The target was a DUF1795 domain-containing protein from Crateriforma.

Target sequence, possibly a single domain of the protein: MPAEFNDHGLRFMYPDNWTVAQDDGSDDAQGVTLELPNGGFLAVEWTDPALTDAQVLAQVGQAMAAEYEDLESESIENADPAAPPTMEFRFYYLDLLIQSRVVLLSSQQRRMLVQIQAEDRDFIANEQVFQAILVQLQNQD

Starting minibinder sequence: KKKKKIAKYKAIYLQKIAEIIMKYMKKKNDDDDDDDDEEELKKAIRKVMWKLERLIIREMLKQ

Co-folded model of the target and the binder:
């Protein structure tokens, strides 16, 4: 039975065995992080409109590369101009291969950053759920 | 400044990771070879590291 998140101007359904993460100590958060049962996360937040899409992705890539040794990163090139800007990252952490995907979605002239991160097998297993949430985020009005 | 705030987050969260590791090391001194304890340790560390990662990214994305 799905659960509903409805806060920060975001509304979407998600699996009821995922949890909403506790406050992380930031007082200017504009979104939510959902924790998957096996240790991954899906995070959604509105971004500062003063940054371009390219600047947002570059800053995320810089932050990820600074924190994880041997990070592999890839910008997803798509011939469809309607496809959202996407980066993917791959790295090992505590003996697990971790996949991380960052997608920039627009709704009502505002931009969201969505980051999906999980161990490789868990990422693949939940891909359809991730896509269903992305569709809901794109359809916020 | 954002550099200062990121360094503050790193100090707090890396200390949390160190505390988690120290608890595990004290428990391991009982000569108990338990694979479930090690997996639980890794899960706890990953959770704290993911929170730090999110905080750093938020700071990097501020003007």
């Amino acid at each position: 039975m799905p659960a509903e998140f409805n806060d920060h101007g975001l509304r979407f359904m998600y699996p009821d065995n995922w949890t909403v993460a506790q406050d992380d100590g930031s007082d200017d958060a504009q979104g939510v992080t959902l924790e998957l049962p096996n240790g991954g996360f899906l995070a959604v937040e509105w971004t500062d409109p003063a940054l371009t899409d390219a600047q947002v992705l570059a800053q995320v890539g810089q932050a990820m590369a600074a924190e994880y040794e041997d990070l592999e990163s890839e910008s997803i090139e798509n011939a469809d101009p309607a496809a959202p800007p996407t980066m993917e990252f791959r790295f090992y952490y505590l003996d697990l291969l971790i996949q991380s995907r960052v997608v920039l979605l627009s709704s009502q002239q505002r931009r969201m950053l969505v980051q999906i991160q999980a161990e490789d097998r868990d990422f693949i297993a939940n891909e359809q759920v991730f896509q269903a949430i992305l569709v809901q985020l794109q359809n916020q009005d | 400044k954002k550099k200062k705030k990121i360094a503050k987050y790193k100090a707090i969260y890396l200390q949390k990771i160190a505390e988690i590791i120290m608890k595990y090391m004290k428990k391991k001194n009982d000569d108990d070879d338990d694979d479930d304890d090690e997996e639980e340790l890794k899960k706890a560390i990953r959770k704290v590291m993911w929170k730090l990662e999110r905080l750093i990214i938020r700071e990097m994305l501020k003007q």

All the structures and binding effects described here were computed rather than measured, so however plausible, they remain predictions.

The first variant combined K47I and E53F in the binder's second helix. K47 had formed a salt bridge with target E35, while E53 had rested against target M64 and Y68 and hydrogen-bonded to Y68, Q115 and Q117. The variant was predicted to bind far worse and could not be placed reliably on the target. Neither hydrophobic replacement could supply the old polar interactions, a likely cause. The starting sequence remained the working design.

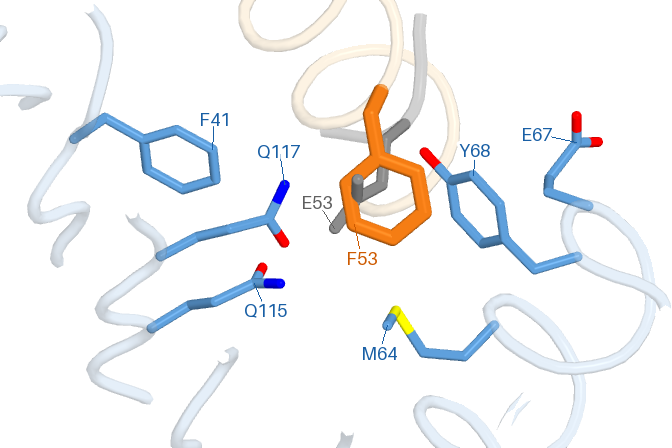
E53F is shown with target M64, Y68, Q115 and Q117, with the old side chain gray, the new one orange and target residues blue. Each close-up shows one of several predicted models, with close polar atoms joined by dashes; the text counts only contacts that most of the models share.

I45A and M49S shortened two side chains on the same helix. I45 had leaned on target L94, and M49 on target Y68 and Y93. This was a better predicted binder and became the working design. Both new residues met target Y93, A45 through a backbone hydrogen bond and S49 through a hydrogen bond of its own. In the first helix, binder Y24 reached target L94, and K28 replaced K42 as the partner of target D95. Smaller side chains may have let the helices settle closer, though neither mutation can be credited alone.

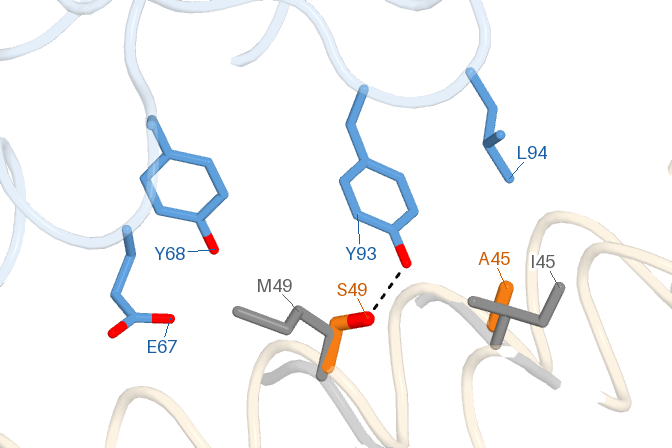
I45A and M49S are shown with target Y68, Y93 and L94.

Next came K5L and L61E. Binder K5, in the first helix, had paired with target D27, and L61, at the end of the second, had sat against target V56 and V60. The pair was predicted to bind much worse, with no dependable binding arrangement. Putting a charge beside the valines was probably costly, and losing the salt bridge may have added to it.

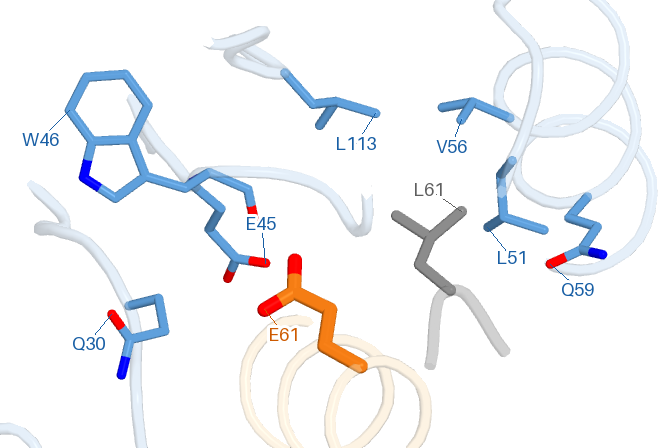
L61E is laid onto the earlier design's pose, near target E45, L51, V56 and L113.

K43F altered a second-helix lysine that had hydrogen-bonded to the backbone of target P37 and lain along N38 and G39. It gave a poorer predicted binder. The phenylalanine still met N38 and G39, but the hydrogen bond was gone, and binder W50 lost touch with target Q117 and A118. This target loop seemed to prefer a hydrogen-bond donor to a ring.

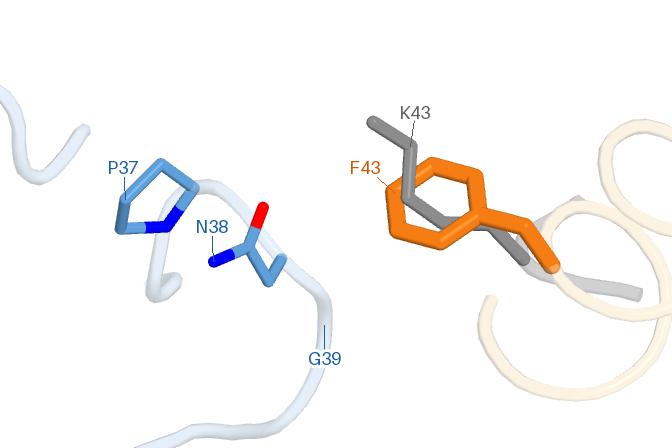
K43F is shown with target P37, N38 and G39.

I57H and L61W placed rings where binder I57 had touched target V60, and L61 both V56 and V60. Predicted binding was far worse, and the complex was too uncertain to interpret. The valine patch may have tolerated histidine's polarity or tryptophan's bulk poorly.

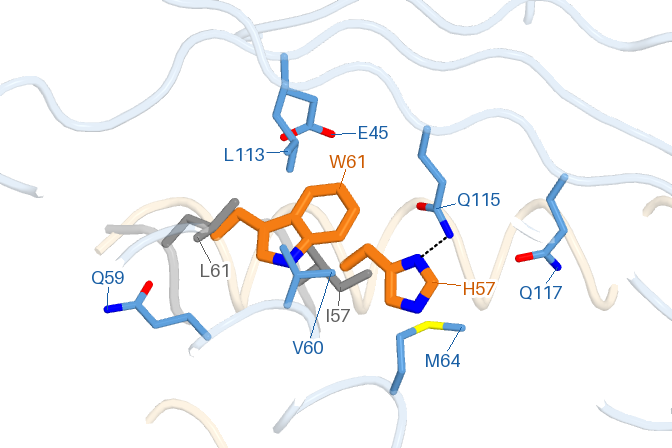
I57H and L61W are shown with target V60, M64, L113 and Q115.

L61Y was paired with Q63E. Binder L61 had rested on the same valines, and the terminal Q63 had touched target A50 and made a backbone hydrogen bond to D48. The variant was predicted to bind worse. Y61 reached target E45, T47, V60 and L113 and formed a backbone bond with D48, but no longer met V56, while E63 only grazed D48. Repulsion between those acidic side chains may have contributed.

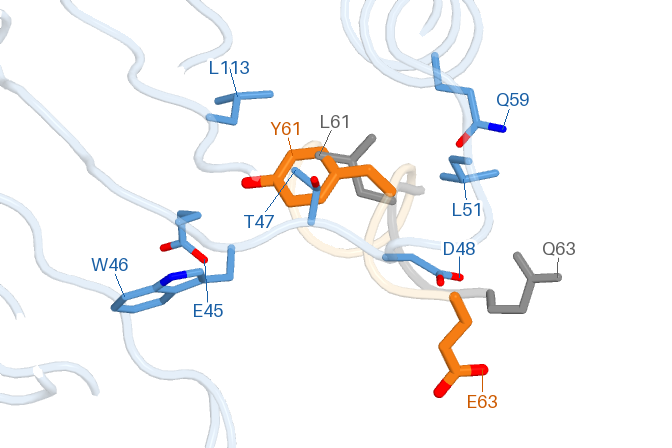
L61Y and Q63E are shown with target E45, T47, D48 and L113.

M60L changed a residue near the end of the binder's second helix that had lain against target A63. The result was a better predicted binder, and it took over as the working design. L60 itself only brushed target Q59 and A63, but its neighbour L61 gained contacts with target T47 and L113 and a backbone hydrogen bond with D48. The benefit was probably indirect, through better seating of the helix end.

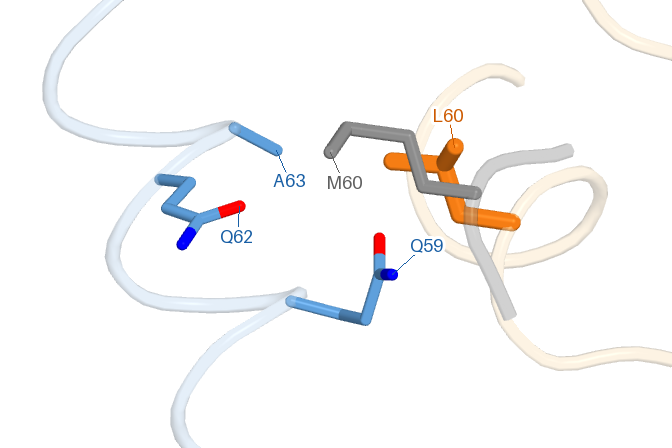
M60L is shown with target Q59, Q62 and A63.

I17A and E53W followed. Binder I17, in the first helix, had skimmed target Y93, and E53 had held its hydrogen bonds to target Y68, Q115 and Q117. This variant was a far poorer predicted binder. A17 made no lasting contact, and W53 lay against target A63, M64 and E67 without the hydrogen bonds. Binder S49 also lost its bond to Y93, suggesting that the disturbance spread along the helix.

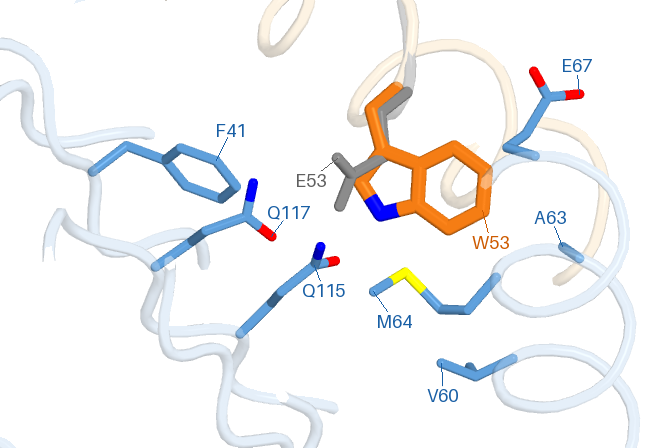
E53W is shown with target A63, M64, E67, Q115 and Q117.

Y9L and W50F affected one residue in each binder helix. Y9 had only brushed target G25 and S26, whereas W50 had nestled among target G39, G40, F41, I98, Q117 and A118 and hydrogen-bonded to Y68. The variant was predicted to bind about as well, and the working design stayed unchanged. L9 had no consistent partner. F50 lacked the hydrogen bond but kept target F41, I98 and Q117 and added F91, so a smaller aromatic ring apparently served this pocket.

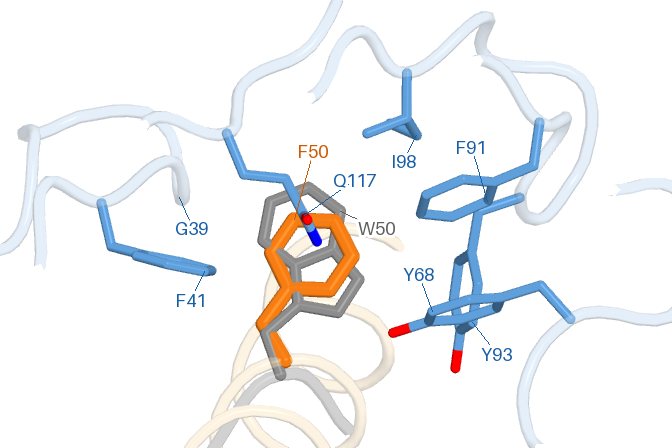
W50F is shown with target F41, Y68, F91, I98 and Q117.

R46M replaced a second-helix arginine that had hydrogen-bonded to the backbone of target N38 and stretched along Y93 and L96. Predicted binding was worse. Methionine touched target G39 and Y93 but gave up L96 and the hydrogen bond. Arginine's long stem and polar tip probably both helped here.

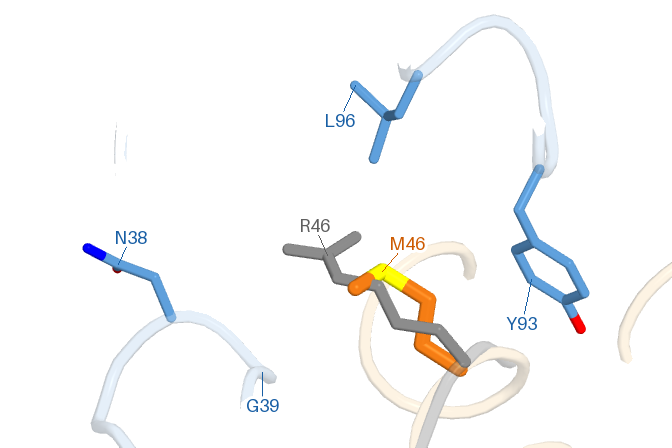
R46M is shown with target N38, G39, Y93 and L96.

R46K and E53A changed that arginine together with the binder glutamate bonded to target Y68, Q115 and Q117. The combination was predicted to bind far worse, and no trustworthy complex emerged. Alanine could not make the glutamate's hydrogen bonds, but the lysine may have shared the blame.

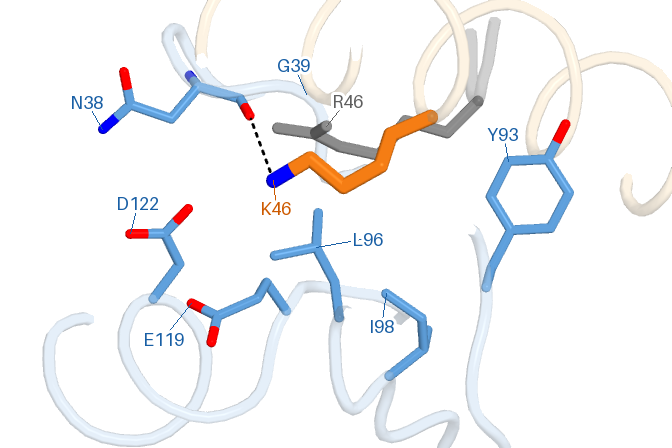
R46K is shown with target N38, Y93, L96 and E119.

In the variant with L55F and L61H, binder L55 had lightly touched target D24, G25 and S26. L61 had fitted among target T47, V56, V60 and L113, its backbone bonded to D48. This was a much poorer predicted binder, with no clear position on the target. A polar ring in the largely hydrophobic site of L61 was a plausible cause, although F55 could not be cleared.

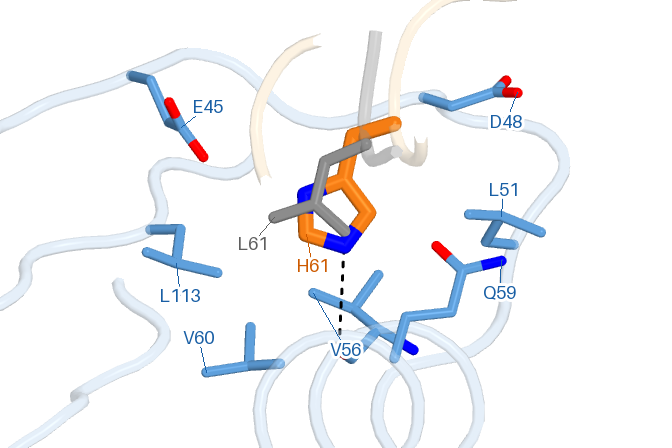
L61H is shown with target D48, V56, V60 and L113.

K5A and Y9G trimmed the binder's first helix, where K5 had formed a salt bridge with target D27 and Y9 had skimmed G25 and S26. The variant was predicted to bind worse. Neither new residue kept hold of the target. The missing salt bridge, or glycine's tendency to loosen a helix, could explain the decline.

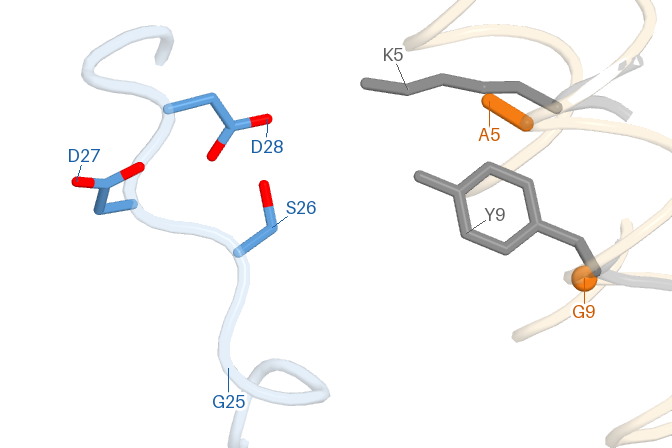
K5A and Y9G are shown with target G25, S26 and D27.

R58V and L60K came next. Binder R58 had lain against target E45 and formed a salt bridge with it, while L60 had lightly met target Q59 and A63. Together they made a far poorer predicted binder. V58 hardly reached E45, K60 rested on A63, and binder W50 lost target Q117 and A118. Removing the charge partner of E45 was a likely cost, though it was not tested alone.

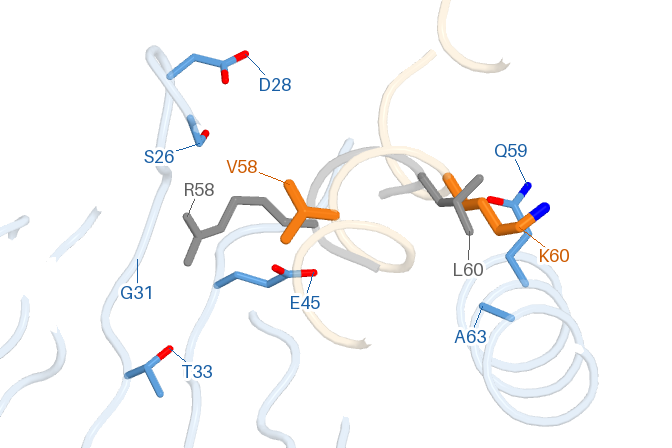
R58V and L60K are shown with target E45, Q59 and A63.

I21T was combined with E53I. Binder I21, in the first helix, had leaned on target L94, and E53 had been bonded to target Y68, Q115 and Q117. The pair was predicted to bind worse. T21 only grazed L94, and I53 touched target A63, M64, E67 and Y68 without hydrogen bonding. Binder A45 and S49 also lost their bonds to target Y93. As with tryptophan, hydrophobic contact at position 53 did not seem to replace the polar network.

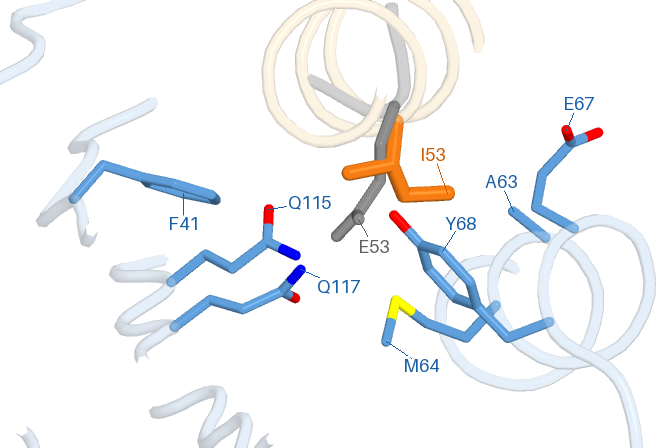
E53I is shown with target M64, E67, Y68, Q115 and Q117.

R54M altered a second-helix arginine that had lain across F41 and A43 on a target strand. This single mutation gave a far poorer predicted binder. Methionine touched target T33 and A43 but left F41, and binder I21 slipped off target L94. Those shifts did not fully explain so large an effect, and the loss of positive charge near target E35 and E45 may have mattered.

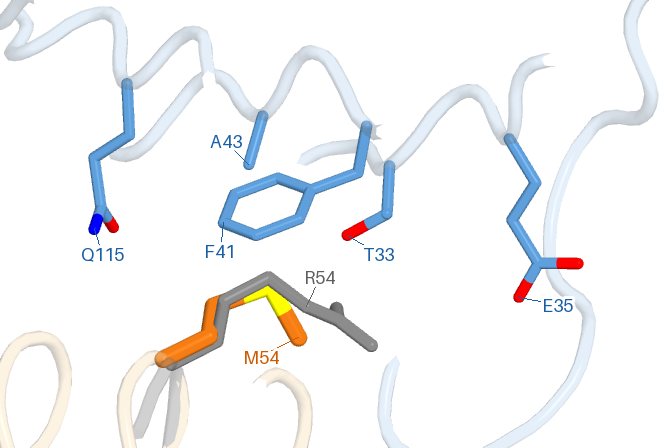
R54M is shown with target T33, E35, F41 and A43.

R46Q and L61M were tried together. Binder R46 had engaged target N38, Y93 and L96, and L61 had met target T47, D48, V56, V60 and L113. The variant was predicted to bind worse. Q46 touched Y93, L96 and I98 but missed the N38 hydrogen bond, and M61 kept the leucine's partners except V60. The binder's first helix also let go of target L94 and D95, so several small losses may have added up.

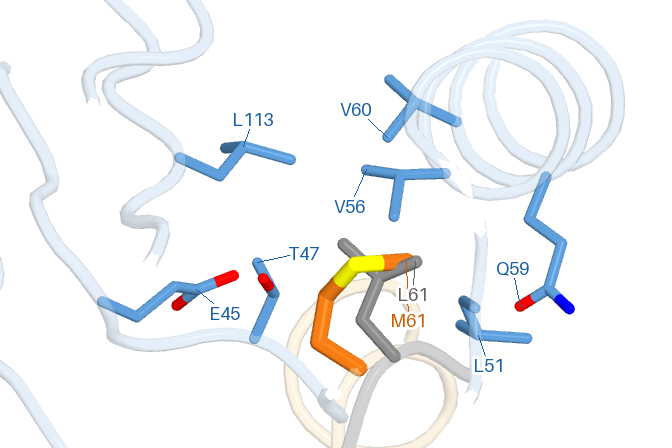
L61M is shown with target T47, V56, V60 and L113.

A45F and R46K changed neighbouring binder residues. A45 had sat against target Y93 with a backbone hydrogen bond, and R46 had bonded to target N38 while touching Y93 and L96. Predicted binding was much worse. Both hydrogen bonds survived, but K46 lost L96, and F45 lay on target L94 while binder I21, Y24 and K28 lost their hold on L94 and D95. The bulky ring may have pushed the first helix away, although the lysine's share was unknown.

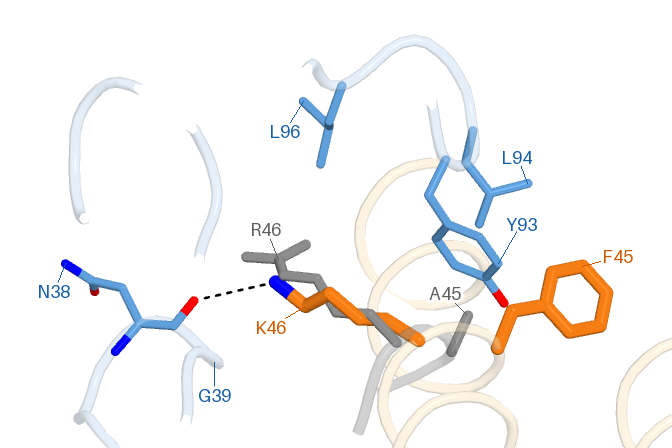
A45F and R46K are shown with target N38, Y93, L94 and L96.

L55H replaced the binder leucine that had skimmed target D24, G25 and S26. The variant was predicted to bind about equally well and was not carried forward. Histidine only brushed target D23, consistent with a peripheral position.

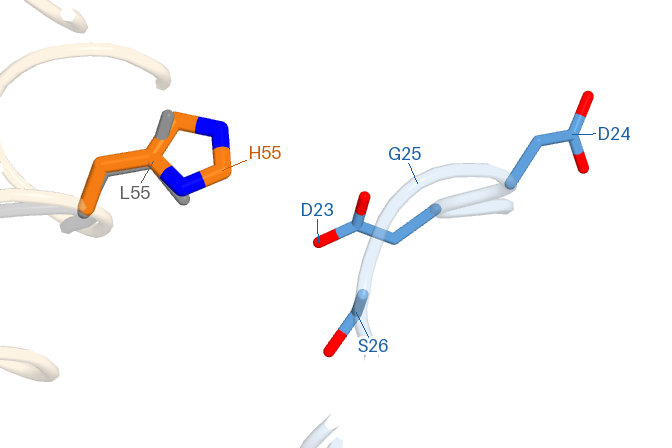
L55H is shown with target D23, D24, G25 and S26.

The best design overall carried I45A, M49S and M60L. It was predicted to bind far better than the starting design, and its interface was modelled with confidence.

Final sequence: KKKKKIAKYKAIYLQKIAEIIMKYMKKKNDDDDDDDDEEELKKAARKVSWKLERLIIRELLKQ

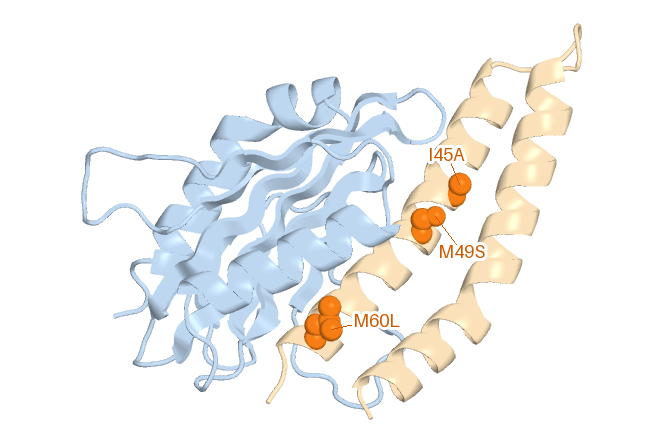
The whole final complex is shown with the target pale blue, the binder pale orange and the side chains that differ from the start as orange spheres.

Against this target, the predictions favored an interface carried mainly by the binder's second helix. Single mutations supported arginine at 54 over target F41, and K43 and R46 as hydrogen-bond donors to the target backbone at P37 and N38. They also favored leucine over methionine at 60. Paired mutations pointed, less directly, to glutamate at 53 for target Y68, Q115 and Q117, arginine at 58 for target E45, and aliphatic residues at 57 and 61 for the patch around target V60, with leucine preferred at 61.

Position 50 appeared to accept either tryptophan or phenylalanine beside target F41 and I98. Small residues at 45 and 49 were favored next to target Y93, with binder I21, Y24 and K28 holding target L94 and D95, while position 55 tolerated histidine. The predictions argued against exchanging the interface's charged side chains for hydrophobic ones, adding bulk at 45, or placing a charge or a ring at 61.